Client: Which surface of the target, a bacterial thioesterase, does my nanobody cover? Here are the sequences.

Target: MTSETKSEVTFKTPFRTKNQTVLAEWIDYNGHMNVAYYTLAFDKALDFFFEDVLDIGPSFVKKNNEGPFALKASYNYFSELLEGECFFVDISILDFDSKRVHLFGEMRKEKSLELSAVFETVLMNMDLSGRKVKHYPDRVLSLFSLFKSSLVQSNIPIEIGKKISLKK

Starting nanobody: QVQLVESGGGLVQAGGSLRLSCAASGSPISNYSTGWYRQAPGKQRELVAAISRKGYIAYADSVKGRFTLSRDNAKNTVYLQMNSLKPEDTAVYYCNVWGDDDYWGQGTQVTVSS

This is the structural model for those sequences.
């Protein structure tokens, strides 16, 4: 069964990561997933995207000493996750320039598809040897452009770009 | 070092089909991300379709449903099947592989007449 050399997956927008599972150590004393582990889970989701789709993920970072710095992140939480629940993250690109990418992720429960959380971030590409800004390779900028052009405006969560506030 | 040779371009009427091939030599294409770009006269080169090392394929919106990218590692070749061609698809099509270095083919002309 190794003749499936055509195990190619057509990218859809948003990019849906493989599932993650809420681990026991992720649960706080309130009995649901601790907010710190939402951050970790989103970070893992970004690793899946960068590694499997963009070819600039952890293995590239290790080999080339080039990788991302987070400049800003924002989180919105809508539905709790409980121990043992499976979820995935849908990743979309909003904007980019030669050295930064603005993206968001939507965390959804696998079974119900209920939206659990939304993550928005700006990442900077870095030379890790000198800890200096580094431009993305042209191939990555081309992929960013393709992902951005595929974004449907009406699918952008209303929380993106909003200030933290008690008002709706 | 990697050398790339595109083939399969030509003149075709609107609605027709063409299949582009990019034969690689010098290194296995499985070591690289690969893609097809196109450039019309006076325009910037744009990505048409890309495939990651792990086999994820992305398409420009303008070609989704009409173009299909595939990779045959045994033949060290990347293909672009272009169906339902439109005059707007007229361009020079380039094969590109990414890895430690960038490698480009010489390009193949695709002309779609109305």

Consultant: It covers a loop near the target's N-terminus, including V9 and F11, an acidic stretch around D52 and D55, and a helical face bearing L143 and L146. Numbering is sequential along each chain, with no antibody scheme. Every structure and effect on binding here is computed, not measured. Each round compares a swap with the parent sequence, the best design so far.

Client: Does Y59→W, in CDR2, strengthen the nanobody's hold?

Consultant: No, predicted binding gets weaker. Y59 rests against target T10, whereas tryptophan lies against F11, and nanobody D61 loses its hydrogen bond to target S150. The larger ring may disturb that neighbouring contact.

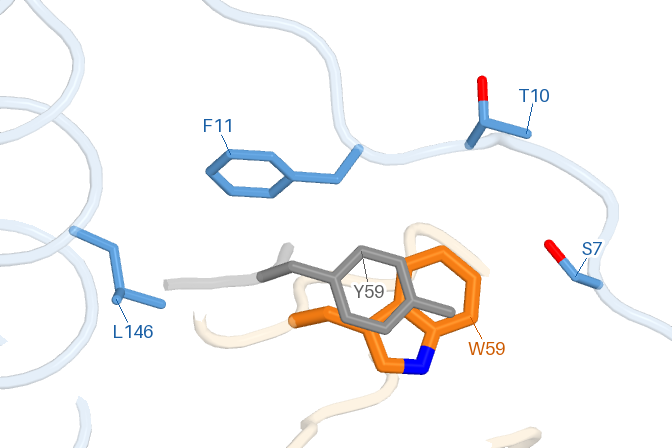
Y59→W near target T10 and F11, with the old side chain gray, the new one orange and target residues blue. In every panel, a dashed line is a polar contact in that particular model; the text counts only contacts that most of the models share.

Client: True or false: S33→H, in CDR1, strengthens binding.

Consultant: False; predicted binding gets far weaker. S33 hydrogen-bonds to target D55. With histidine there is no reliable placement of the nanobody, so crowding by the ring is only a guess.

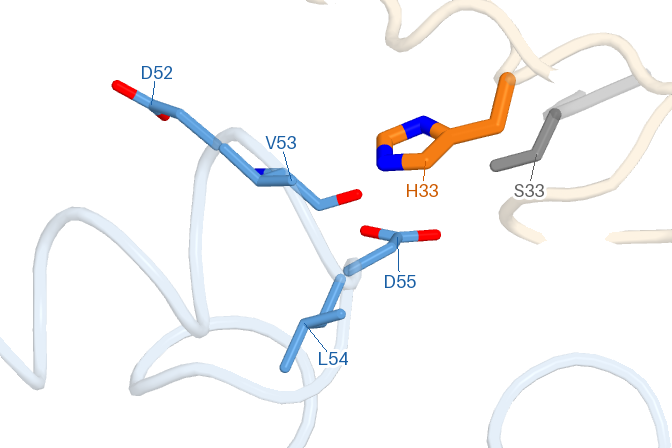
S33→H near target V53 and D55.

Client: After S52→E, in CDR2, does binding go down?

Consultant: Yes, it is predicted to fall sharply. S52 hydrogen-bonds to the backbone of target D52 and sits against V53. The variant's pose is uncertain, but a long, negative side chain plausibly suits this acidic stretch poorly.

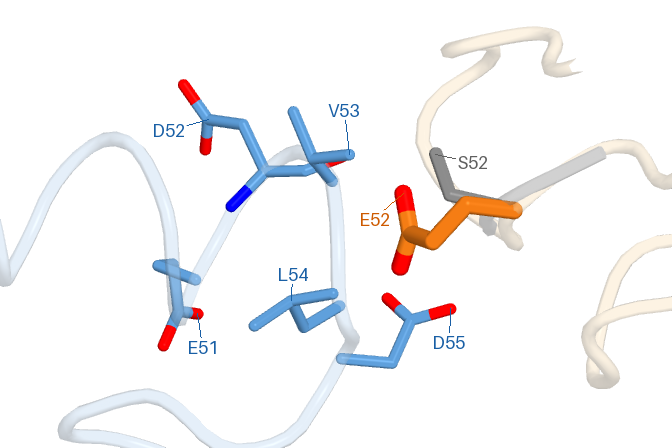
S52→E laid onto the parent's pose, near target D52, V53 and D55.

Client: Compare Y59→F with the parent sequence: which binds more tightly?

Consultant: The parent, by prediction. Phenylalanine leaves target T10 and only grazes L146 and S150. Nanobody R53 stops nestling against target D55, and D61 again loses S150. Both replacements lack tyrosine's hydroxyl, which may help position the ring.

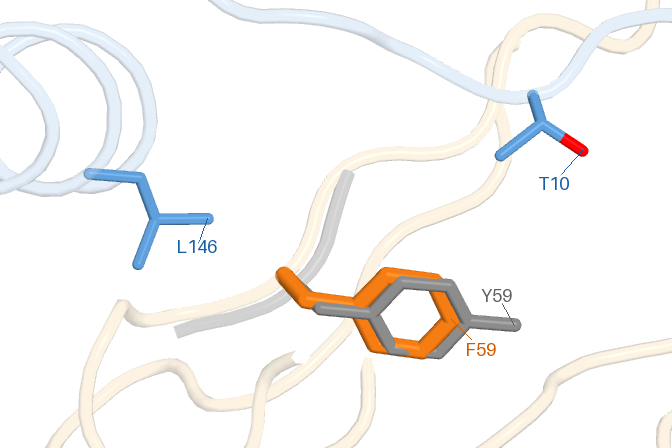
Y59→F near target T10 and L146.

Client: Is S52→T expected to keep, gain or lose binding?

Consultant: It is likely to lose a great deal. Threonine keeps serine's contacts, and nanobody W98 gains a hydrogen bond to target D55. However, nanobody R53 loses D55, and Y56 loses target V53. The added methyl seems to unsettle its neighbours.

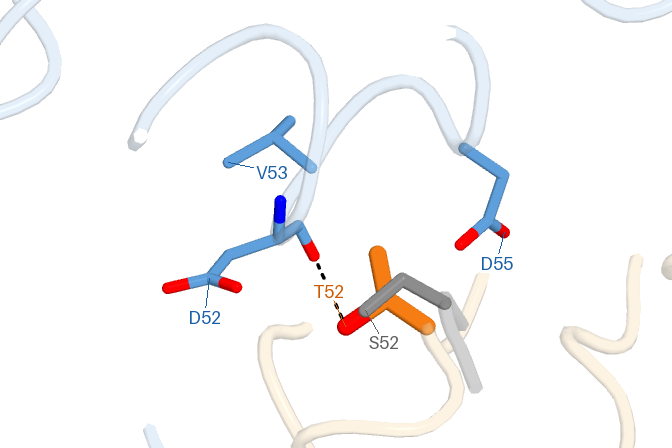
S52→T near target D52, V53 and D55.

Client: Does S52→G strengthen the hold?

Consultant: No, modelled binding gets much weaker. Glycine has no hydroxyl to offer the backbone of target D52, and it may loosen CDR2. No trustworthy pose emerges to check that against.

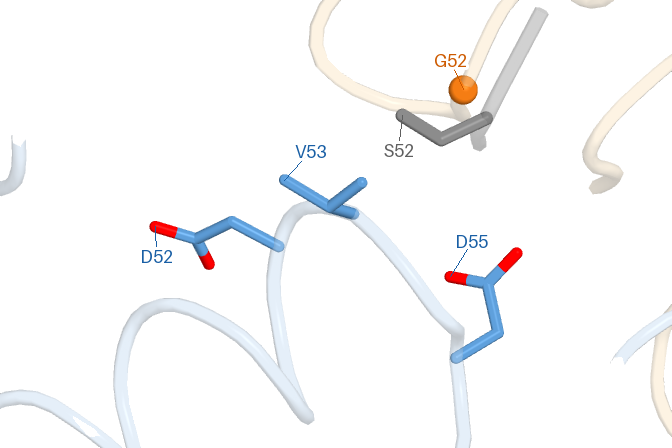
S52→G near target D52, V53 and D55.

Client: True or false: S33→G strengthens binding.

Consultant: True, predicted binding improves. Glycine gives up the hydrogen bond to target D55 and hardly reaches it, but nanobody W98, in CDR3, now bonds to D55. Removing the side chain may make room for that arrangement. G33 joins the parent sequence.

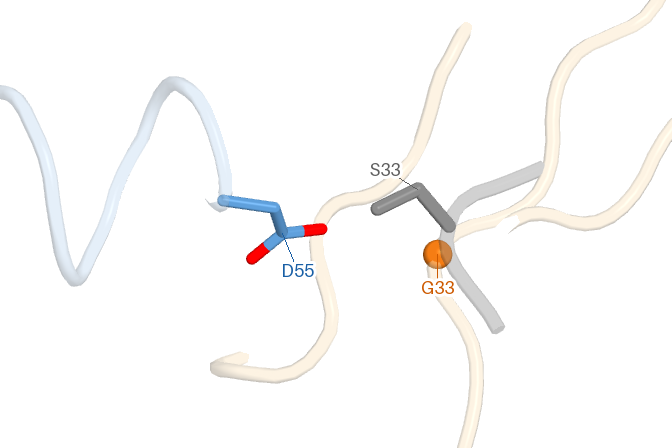
S33→G near target D55.

Client: After A58→I, in CDR2, does binding go down?

Consultant: No, the prediction goes up instead. Alanine touches only target F11, while isoleucine also reaches L146 and F147. A branched hydrocarbon suits that nonpolar patch, though this need not be the whole explanation. I58 is carried forward.

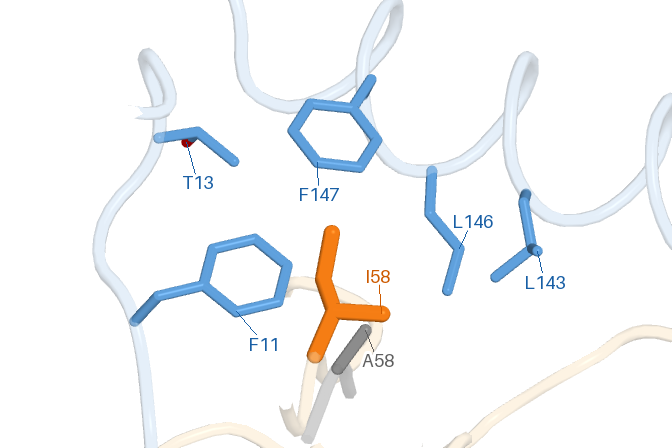
A58→I near target F11, L146 and F147.

Client: Compare I58→S with the parent sequence: which binds more tightly?

Consultant: Neither; they look equivalent in the prediction. Serine keeps only target F11. Nanobody Y56 leaves target D52 but gains F147 and a hydrogen bond to the K12 backbone, while D61 bonds to target S150. Neighbours apparently compensate, so bulk is not essential here. The parent keeps I58.

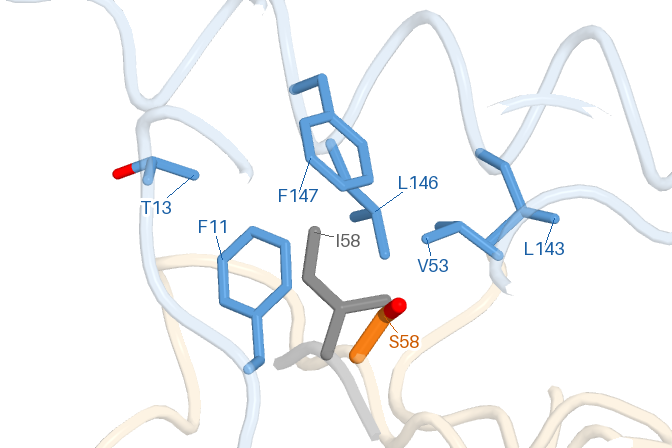
I58→S near target F11, L146 and F147.

Client: Should S52→N keep, gain or lose binding?

Consultant: A large loss is predicted. Asparagine retains the bond to the backbone of target D52, but leans on D55 instead of V53. Nanobody Y56 loses target F15 and V53, and R53 sits less closely on D55, although K54 gains a salt bridge to target E51. The hydrogen bond alone appears insufficient without serine's compact shape.

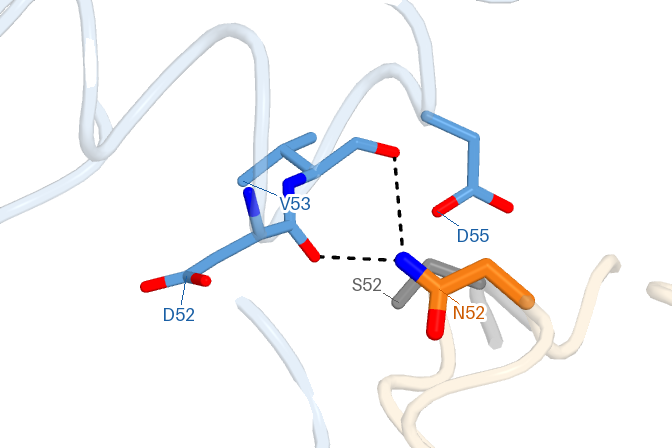
S52→N near target D52, V53 and D55.

Client: Does G99→N, in CDR3, strengthen the hold?

Consultant: Yes, it strengthens predicted binding. Glycine has no lasting contact, and asparagine only brushes target F60 and R139. Elsewhere, nanobody D100 gains a hydrogen bond to target N64, I57 meets T10, and D61 settles against S150. The benefit may be indirect, through the shape of CDR3. N99 enters the parent sequence.

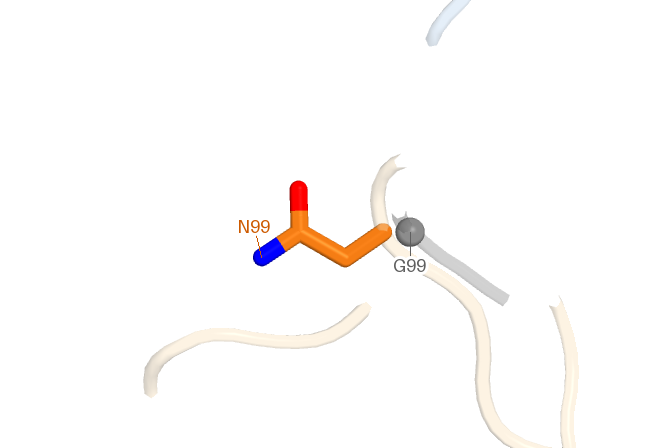
G99→N, with no target residue near enough to be drawn.

Client: True or false: Y56→H, in CDR2, strengthens binding.

Consultant: False; computed binding is far weaker. Tyrosine lies among target V9, F11, F15, D52 and V53. Histidine keeps V53 and bonds to the D52 backbone, but loses the rest. Nanobody Y37, I57 and D100 shed contacts too. The smaller, more polar ring probably underfills this largely hydrophobic site.

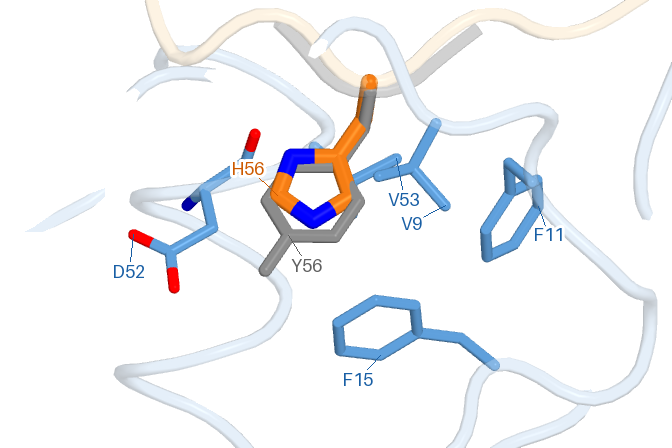
Y56→H near target V9, F11, F15, D52 and V53.

Client: With S52→G on the current parent sequence, does binding go down?

Consultant: Yes, steeply again in the prediction. Glycine loses target D52 and V53 and only skims D55. Nanobody framework residue L47 also comes away from target S142, L143 and L146, and new contacts from nanobody Y37, K54 and Y56 do not compensate. Serine seems to help seat the wider interface.

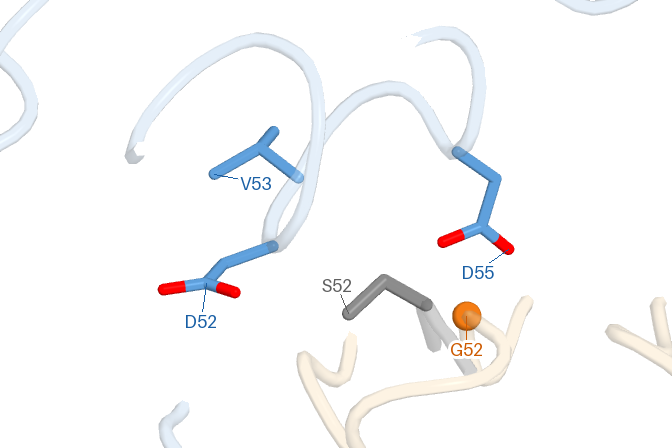
S52→G on the updated parent, near target D52, V53 and D55.

Client: Compare S30→R, in CDR1, with the parent sequence: which binds more tightly?

Consultant: Neither; predicted binding is about level. Serine has no regular partner, and arginine merely grazes target E4. Opposite charges probably add little at such an exposed edge, and S30 stays.

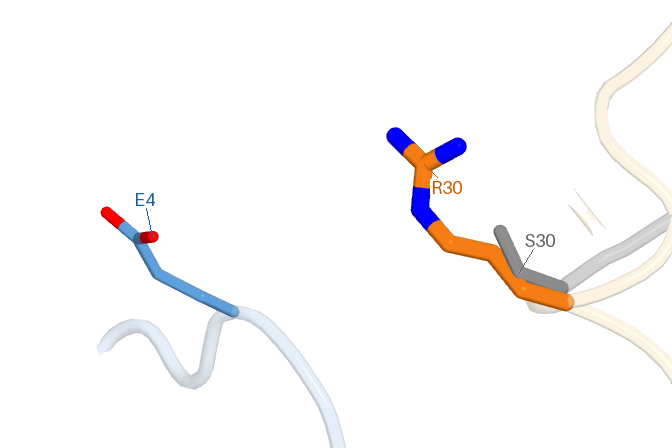
S30→R near target E4.

Client: Is K54→G, in CDR2, expected to keep, gain or lose binding?

Consultant: It is likely to lose heavily. Lysine lies against target D52 and forms a salt bridge with it, while glycine scarcely reaches D55. The nanobody shifts, and its G55 loses a backbone bond to target V9. Despite new contacts, including a salt bridge from nanobody R53 to target E51, the lysine looks like an important anchor.

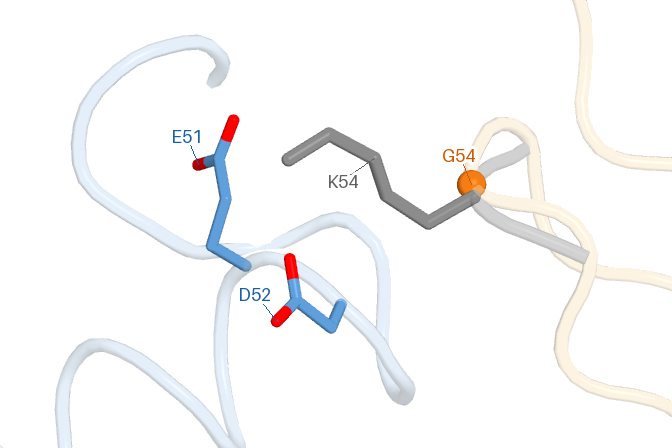
K54→G near target E51 and D52.

Client: Does I57→F, in CDR2, strengthen the hold?

Consultant: No, predicted binding gets much weaker. Phenylalanine keeps the backbone bonds to target V9 and F11 but loses isoleucine's contact with T10. The pose moves, separating nanobody I51 from target E8, G55 from V9, and Y56 from F11, though some contacts form on the helical face. The ring may fit poorly beside the paired backbones.

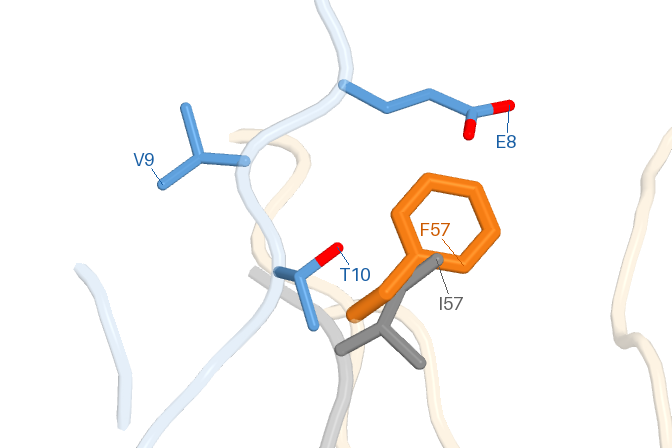
I57→F near target E8, V9 and T10.

Client: True or false: G33→L strengthens binding.

Consultant: False; modelled binding drops sharply. Leucine presses on target D55, which glycine hardly reaches. Nanobody R53 trades its backbone bond to D55 for a salt bridge, and W98 gains target F60, but Y37 loses target S142 and Y56 loses V9. As with histidine, bulk here probably interferes with the fit.

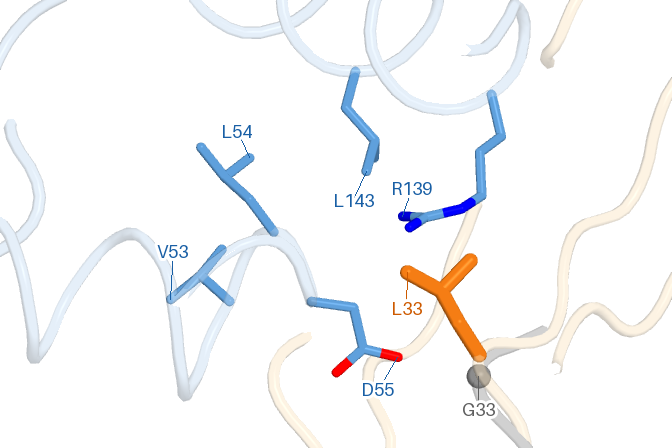
G33→L near target V53, D55 and R139.

Client: Which design comes out best overall?

Consultant: The one carrying S33→G, A58→I and G99→N. It is predicted to bind far better than the start, with a confidently modelled interface.

Final nanobody: QVQLVESGGGLVQAGGSLRLSCAASGSPISNYGTGWYRQAPGKQRELVAAISRKGYIIYADSVKGRFTLSRDNAKNTVYLQMNSLKPEDTAVYYCNVWNDDDYWGQGTQVTVSS

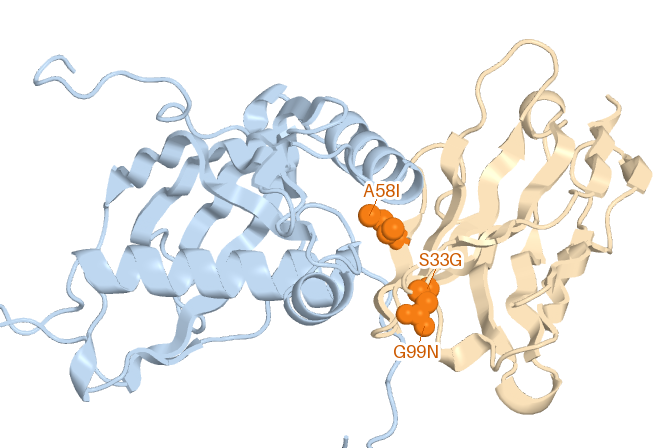
The whole final complex, with the target pale blue, the nanobody pale orange and side chains that differ from the start as orange spheres.

Client: What does this target want from a binder?

Consultant: The predictions favor an interface centred on CDR2. Nanobody G55 and I57 pair their backbones with the target's N-terminal loop, while I57 and Y59 rest on T10. At the acidic stretch, they favor compact S52 with its hydroxyl, and positive K54 against target D52. Nanobody Y56 supplies a large aromatic ring for the site around target V9, F11 and F15. Position 58 does well with isoleucine, though serine does about equally well.

Around that core, nanobody L47 covers the helical face, W98 meets target D55, and D100 engages target K63 and N64. Glycine is favored at nanobody position 33 and asparagine at 99, while arginine at 30 adds nothing evident. The predictions argue against bulk at 33, any tested replacement of S52, glycine at 54, histidine at 56, phenylalanine at 57, and either tryptophan or phenylalanine at 59.